# Fitting a minibinder to a charged helical site on a DUF1090 family protein

The site on this DUF1090 family protein posed a mixed chemical problem. Arginines and glutamates shared a long helical surface with nonpolar side chains, so a binder had to pair with charges that water already solvated well while covering the greasy patches between them.

Target sequence: MKKWVFLPMLAAGLAHAQTSSLDEGAPARMSAERQRLQAERSAIEQAHDQMQRDCWQRFAVNDCLREVRRKRFVALEPLCAQELELNAQERAWRTQQRDERLQEKGSAQESKP

Starting minibinder, 79 residues: SREYFRFLLEQLQRLEDSEDLPEAIEEARALYREARRAYEDGDDDDDDDVLDIAEYFQQQYIEIMDKLGDAEDERQDDD

This is the structural model for those sequences.
């Protein structure tokens, strides 16, 4: 099953780094993904607000409002998962940056002569 | 029920101080899956308190998973 086709083309301008979170293009790709998640969250919140407004015209308003909260919770669950994955990618990138700095520092400490 | 969701939240919050970080991360994921399952199954007469706890659980899950990931990263740096 090939699910990577769903990656947005927004990162295509930095594409040579698609296989590595270690390159200099990774921060831009992670920032673009965070903006995508924020936009998707805003869309969910707007749909939730509209559903809340619709509830006030129904007979069982409280049951309707409770259902809308439930739908919001379910809709946000995949975003929580994607946010955690993105956070893990950011940690891994920072760790590799630190390791590369330590390696460069070790090389720089070698005797010059 | 409210008591069950509070129990799940307490179990999640205990994992924040775990020393076995890979197992704590997996257990936190299992708790989140269980909370979602319980939320879907126990929809009869859900009150606002259950919804409040479930929403708080979702926020706590993100924070605790990030803290466990940071701790795991720091432990690798020491070793």
């Amino acid at each position: 099953m090939k699910k990577w086709v769903f990656l947005p083309m927004l990162a295509a301008g930095l594409a040579h780094a698609q296989t590595s979170s270690l390159d200099e293009g990774a921060p831009a790709r992670m920032s673009a993904e965070r903006q995508r998640l924020q936009a998707e969250r805003s869309a969910i919140e707007q749909a939730h607000d509209q559903m809340q407004r619709d509830c006030w015209q129904r007979f069982a308003v409280n049951d309707c409002l409770r259902e809308v909260r439930r739908k919001r919770f379910v809709a946000l669950e995949p975003l929580c998962a994607q946010e955690l994955e993105l956070n893990a990618q950011e940690r891994a990138w920072r760790t590799q940056q630190r390791d590369e700095r330590l390696q460069e520092k070790g090389s720089a400490q070698e005797s010059k002569p | 029920s409210r008591e069950y969701f509070r129990f799940l939240l307490e179990q999640l919050q205990r994992l924040e101080d775990s020393e076995d970080l890979p197992e704590a991360i997996e257990e936190a994921r299992a708790l989140y899956r269980e909370a979602r399952r319980a939320y879907e199954d126990g929809d009869d007469d859900d009150d606002d308190d259950v919804l409040d706890i479930a929403e708080y659980f979702q926020q706590q899950y993100i924070e605790i998973m990030d803290k466990l990931g940071d701790a795991e990263d720091e432990r690798q740096d020491d070793d």

None of these binders was made or assayed, and all structures and outcomes were computed. A script chose the edits, and each variant was built on and compared with the working design, which began as the starting minibinder.

## 1. R2E

There was reason to expect that R2E left binding about the same, and it was not kept. Position 2, in binder helix 1, had no persistent contact with the target as either arginine or glutamate, which probably explained why reversing its charge mattered so little.

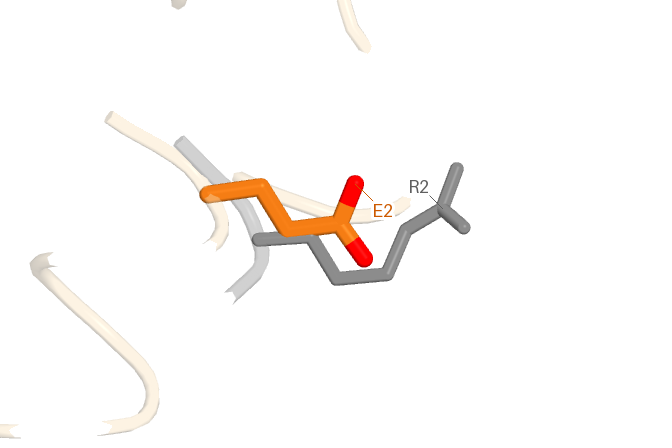
The R2E site, with the old side chain gray and the new one orange; target residues, blue in the close-ups, were too distant to draw here. Dashes in these pictures mark polar contacts in a single prediction; the text counts only contacts that most of the models share.

## 2. E55Q

E55Q was predicted to give a far worse binder and was discarded. Glu55, in binder helix 3, had formed a salt bridge with target Arg69, whereas the glutamine variant could not be placed reliably on the target. Glutamine has nearly the same size but no charge, so the carboxylate appeared to be an important anchor.

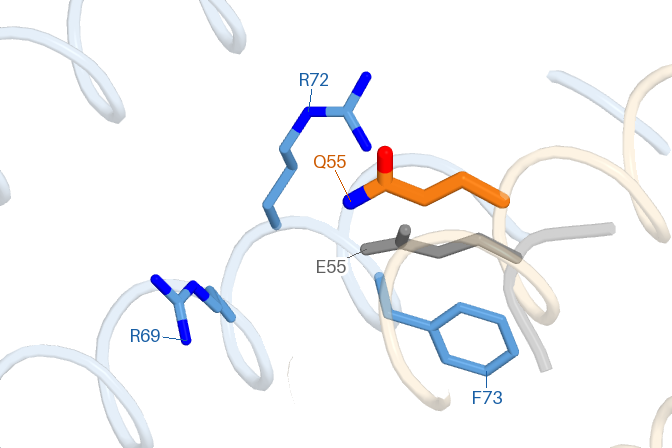
E55Q with target Arg69, Arg72 and Phe73.

## 3. D48N

For D48N, the prediction was that binding held, and the working design stayed unchanged. Asp48, in binder helix 3, had a salt bridge with target Arg69, which asparagine replaced with a hydrogen bond. A neutral polar group of the same length seemed sufficient here.

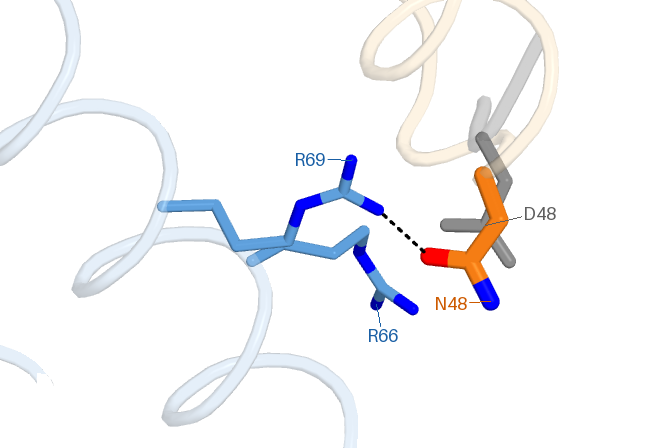
D48N with target Arg66 and Arg69.

## 4. D47N

Once D47N was introduced, the modelled interaction weakened, and the edit was dropped. Asp47, in a binder loop, had only grazed target Arg66, and the variant's position on the target was uncertain. So slight a contact did not explain the loss, although general attraction to the nearby arginines may have contributed.

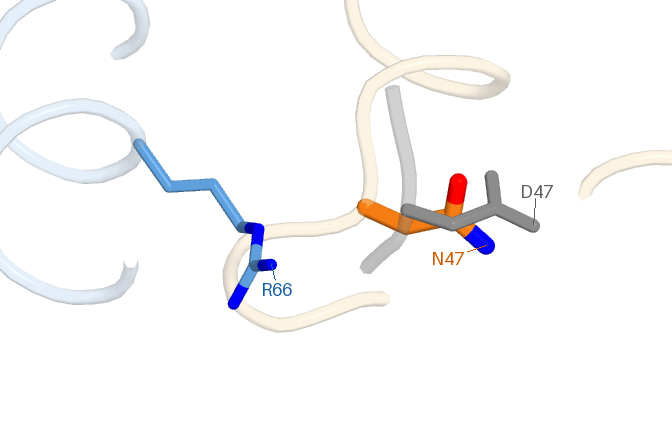
D47N laid onto the earlier design's pose, with target Arg66.

## 5. D52E+A54L+Q58E

There was reason to expect weaker binding from D52E+A54L+Q58E, and these helix 3 edits were not retained. Binder Asp52 had formed a salt bridge with target Arg69, which Glu52 hardly contacted. Leu54 rested against target Phe73, which alanine had only brushed. Gln58 had lain against target Phe73 and Cys80, but Glu58 kept only Cys80.

The lost contacts may have outweighed the new packing, but no single edit could be blamed.

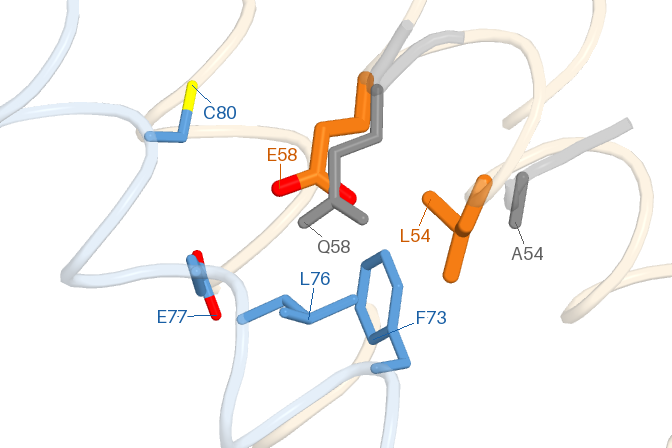
A54L+Q58E with target Phe73, Leu76, Glu77 and Cys80.

## 6. A54Q

A54Q gave a worse binder in the model and was set aside. Like leucine, glutamine at this helix 3 position packed against target Phe73. Elsewhere, binder Tyr39 lost its backbone hydrogen bond to target Arg70, and binder Asp66 its packing against target Asn87. Both variants with a larger residue 54 fared worse, suggesting that bulk here disturbed how the binder sat.

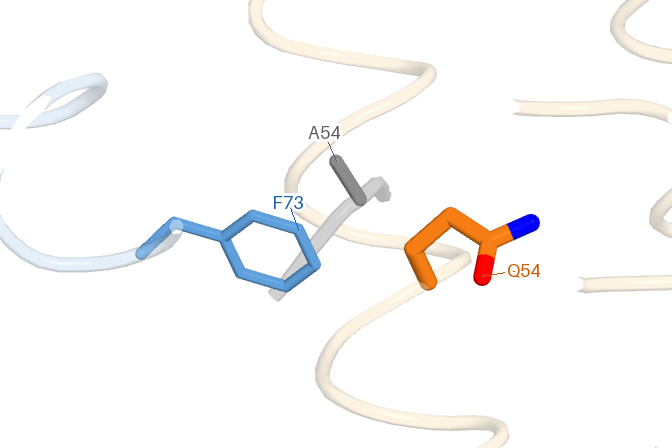
A54Q with target Phe73.

## 7. Y61F

In the case of Y61F, predicted binding worsened, so tyrosine stayed. Tyr61, in binder helix 3, had leaned on target Leu84, and the phenylalanine variant gave no dependable bound arrangement. The hydroxyl seemed to matter, though a contact with leucine did not reveal why.

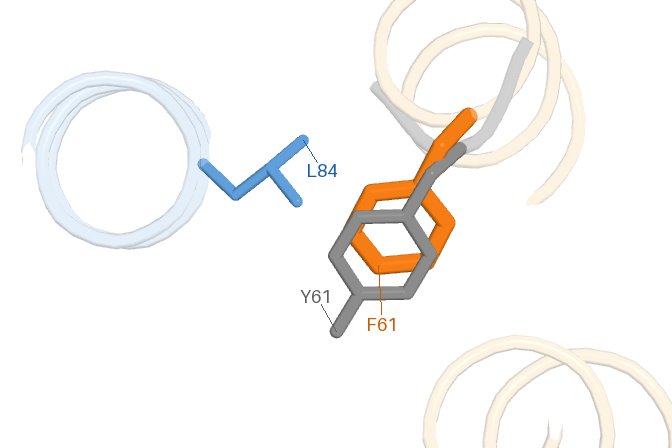
Y61F with target Leu84.

## 8. Y39F

Once Y39F was introduced, the computed interaction strengthened, and this variant became the working design. In binder helix 2, Phe39 did what Tyr39 had done, packing against target Arg70 and Phe73 with a backbone hydrogen bond to Arg70. These unchanged contacts left the gain unexplained. Possibly a plain ring was cheaper to bury, having no hydroxyl to strip of water.

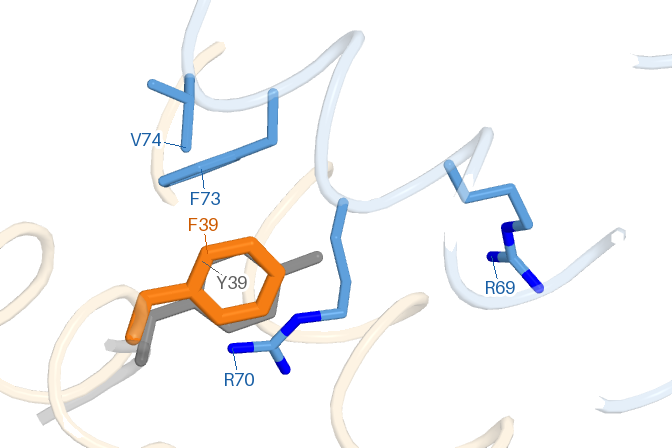
Y39F with target Arg69, Arg70, Phe73 and Val74.

## 9. D48E

D48E was expected to weaken binding and was not carried forward. In the working design, binder Asp48 formed salt bridges with target Arg66 and Arg69, but glutamate made only marginal contact with them. A distant salt bridge between binder Asp73 and target Arg91 also disappeared. Since asparagine had been tolerated, length appeared to matter more than charge at position 48.

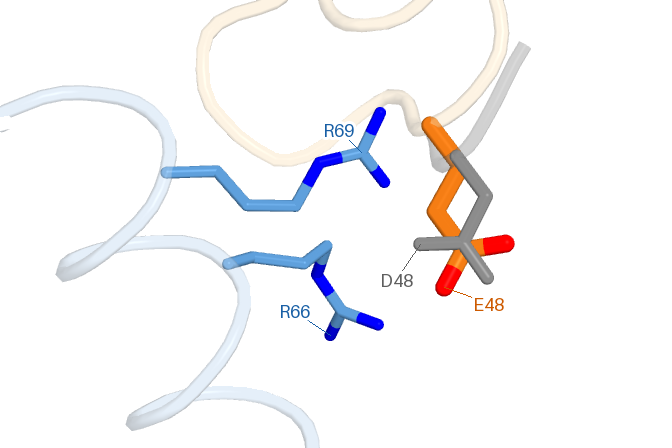
D48E with target Arg66 and Arg69.

## 10. G69H

The prediction marked G69H as probably a worse binder, and the working design kept glycine. In binder helix 3, Gly69 had scarcely reached target Arg91, while histidine packed against it. However, binder Asp73 lost its own packing on that arginine, and binder Phe39 lost its backbone hydrogen bond to target Arg70. The new contact may have come at the expense of existing ones.

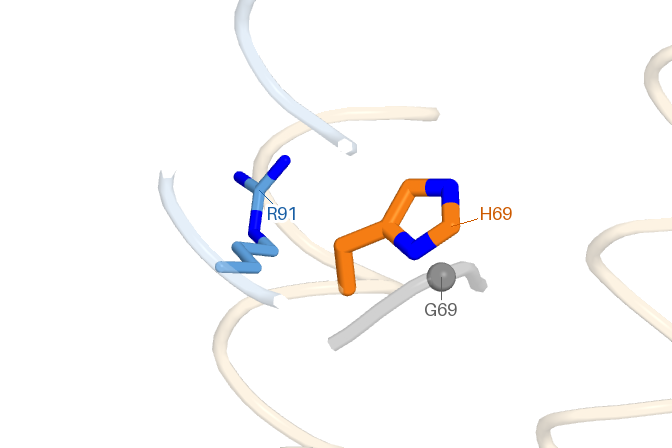
G69H with target Arg91.

## 11. E55D

For E55D, the computed consequence was poorer binding, and the edit was rejected. Binder Asp55 preserved the salt bridge to target Arg69. However, binder Asp46 lost its backbone hydrogen bond to target Arg66, and binder Asp48 and Asp73 lost their salt bridges to target Arg69 and Arg91, respectively.

The shorter side chain may have held its partner only by shifting the binder. Together with E55Q, this suggested that position 55 needed both charge and reach.

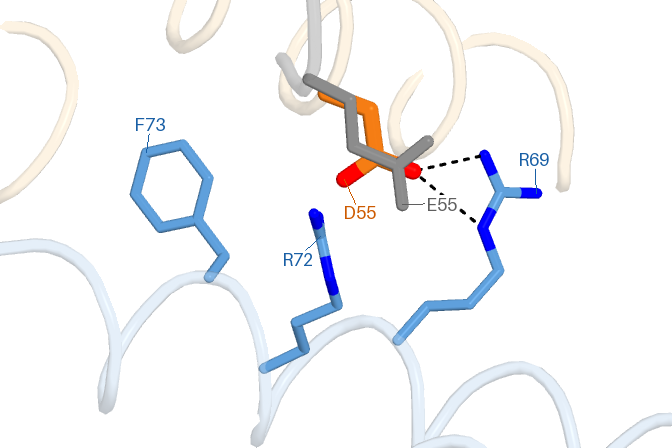
E55D with target Arg69, Arg72 and Phe73.

## 12. D73R

With D73R in place, the predicted interaction persisted at about the same strength, and the edit was not adopted. Asp73, in binder helix 3, had both packed against target Arg91 and formed a salt bridge with it. Arginine retained only the packing and brought a positive charge near target Arg94, while binder Phe39 lost its backbone hydrogen bond to target Arg70. The contacts did not account for this tolerance, though water may have screened the charges.

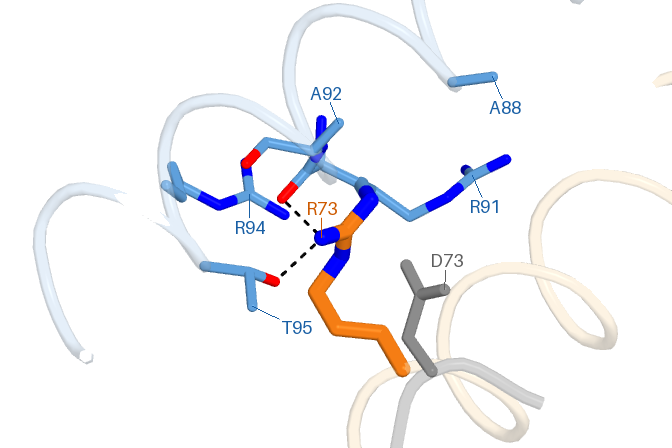
D73R with target Ala88, Arg91, Ala92, Arg94 and Thr95.

## 13. Q58Y

There was reason to expect that Q58Y made binding weaker, so glutamine remained. Gln58, in binder helix 3, had hydrogen-bonded to the backbone of target Phe73 and nestled against Phe73, Leu76 and Cys80. Tyrosine lay against target Phe73 and Glu77 without that bond.

Contacts appeared elsewhere, including a hydrogen bond from binder Tyr32 to target Glu77, but binder Phe39 lost its bond to target Arg70 and binder Leu51 its packing on target Arg66. The ring probably fitted this spot less well than a slender amide.

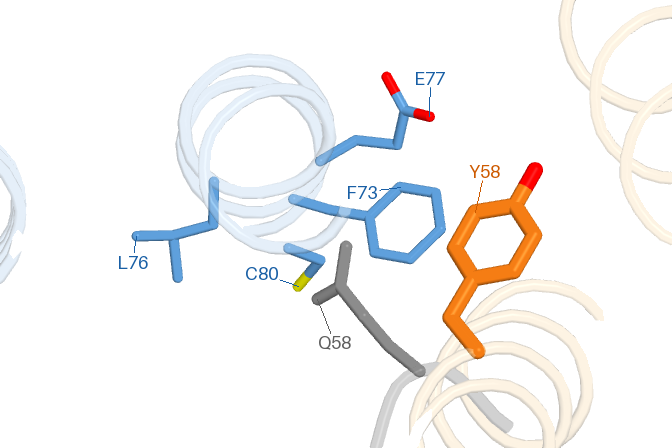
Q58Y with target Phe73, Leu76, Glu77 and Cys80.

## 14. L51P

L51P was modelled as a poorer binder and was discarded. Leu51, in binder helix 3, had spanned target Arg66, Arg69 and Arg70, whereas proline reached only Arg69. Binder Asp46 lost its backbone hydrogen bond to target Arg66, and binder Asp48 and Asp77 their salt bridges to target Arg69 and Arg98. Proline offers less nonpolar surface and lacks a backbone NH, so it may have both thinned the packing and distorted the helix.

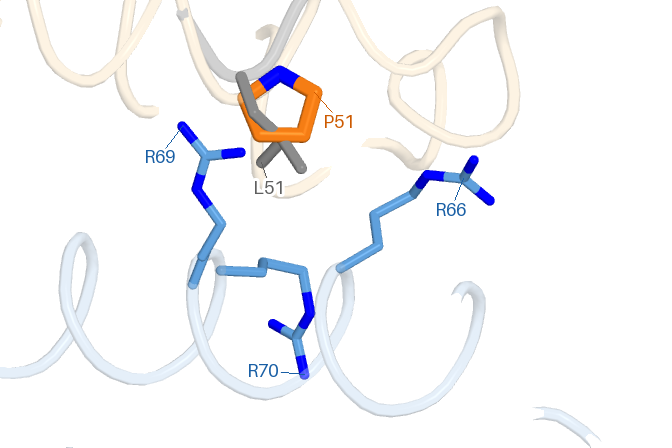
L51P with target Arg66, Arg69 and Arg70.

## 15. D43L+D52S+I62P

For D43L+D52S+I62P, predicted binding improved, and all three edits entered the working design. In binder helix 2, Asp43 had only skimmed target Arg70, while Leu43 packed against Arg66 and Arg70, plausibly along their nonpolar stems. In helix 3, Ser52 replaced the aspartate's salt bridge to target Arg69 with a hydrogen bond. Pro62 kept the isoleucine's contact with target Cys80 and added Glu83.

Binder Asp46 traded its backbone hydrogen bond to target Arg66 for a salt bridge, and binder Glu55 gained packing on target Arg69. Binder Tyr32 left target Glu77, and binder Phe39 lost its backbone bond to target Arg70. No edit was tried alone, so the credit belonged to the set.

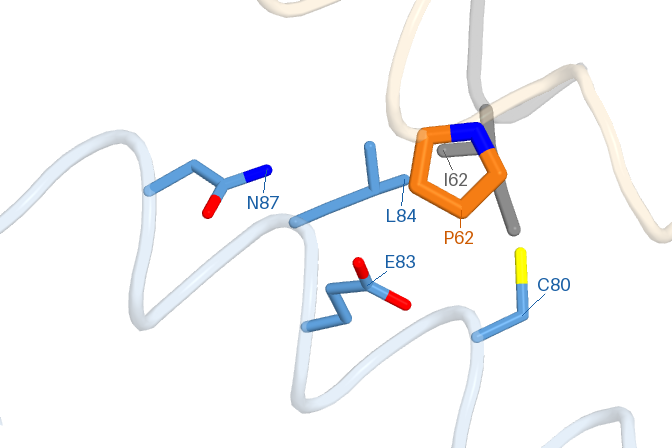
I62P with target Cys80, Glu83, Leu84 and Asn87.

## 16. G69H

Once G69H was introduced into this working design, the modelled interaction strengthened, and the edit was kept. Binder His69 again packed against target Arg91, which glycine had hardly touched, and binder Glu55 gained packing on target Phe73.

Unlike in variant 10, no contacts were lost elsewhere, the backbone bond from binder Phe39 having already gone. The intervening edits may have seated the binder in a way that accommodated the ring.

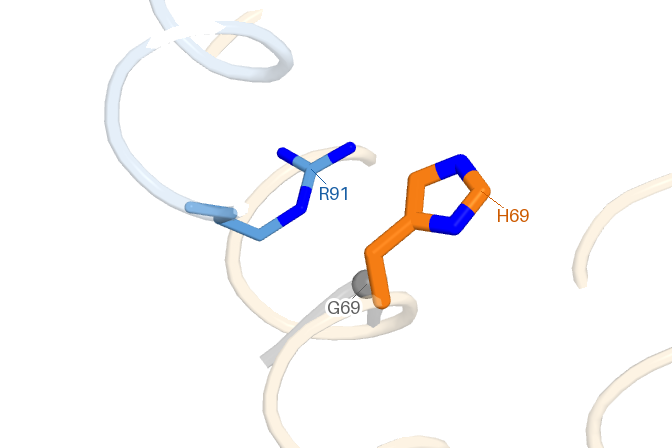
G69H beside target Arg91.

## The final design and what the predictions favored

The best design overall carried Y39F+D43L+D52S+I62P+G69H. It was predicted to bind far better than the starting minibinder, and its interface was modelled with confidence.

Final sequence: SREYFRFLLEQLQRLEDSEDLPEAIEEARALYREARRAFEDGLDDDDDDVLSIAEYFQQQYPEIMDKLHDAEDERQDDD

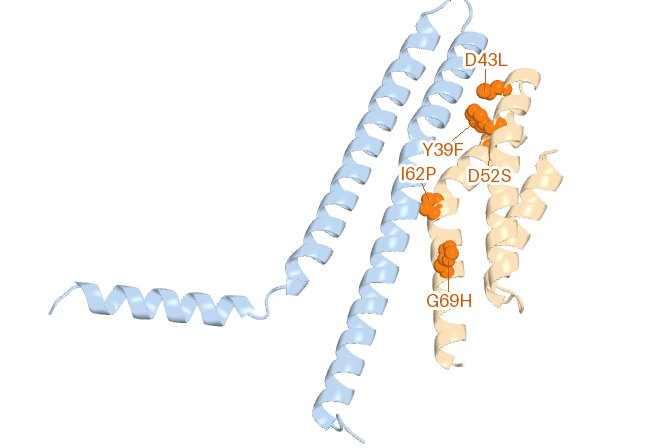
The whole final complex, with the target pale blue, the binder pale orange and side chains that differ from the start as orange spheres.

Around target Arg66, Arg69 and Arg70, the predictions favored polar groups of particular lengths: glutamate at binder position 55, a short aspartate or asparagine at 48, and aspartate at 47. Binder Asp46 and Ser52 completed this network. Nonpolar packing accompanied it, from binder Phe39, Leu51 and, as part of a combined change, Leu43.

Along the middle stretch, from target Phe73 to Leu84, the predictions favored a small alanine at binder position 54, glutamine at 58 and tyrosine at 61. Binder Tyr32, Pro62 and Met65 added packing, and binder Arg36 paired with target Glu77. At the far end, binder Asp66, Asp70 and Asp77 paired with target Arg91, Arg94 and Arg98, respectively, although those acids were never edited. Binder His69 helped only after D43L+D52S+I62P.

The predictions argued against neutralizing binder Asp47 or Glu55, shortening Glu55, lengthening Asp48, adding bulk at 54 or 58, placing proline at 51, or removing the hydroxyl of Tyr61. They generally favored side chains that fitted without disturbing the surrounding contacts.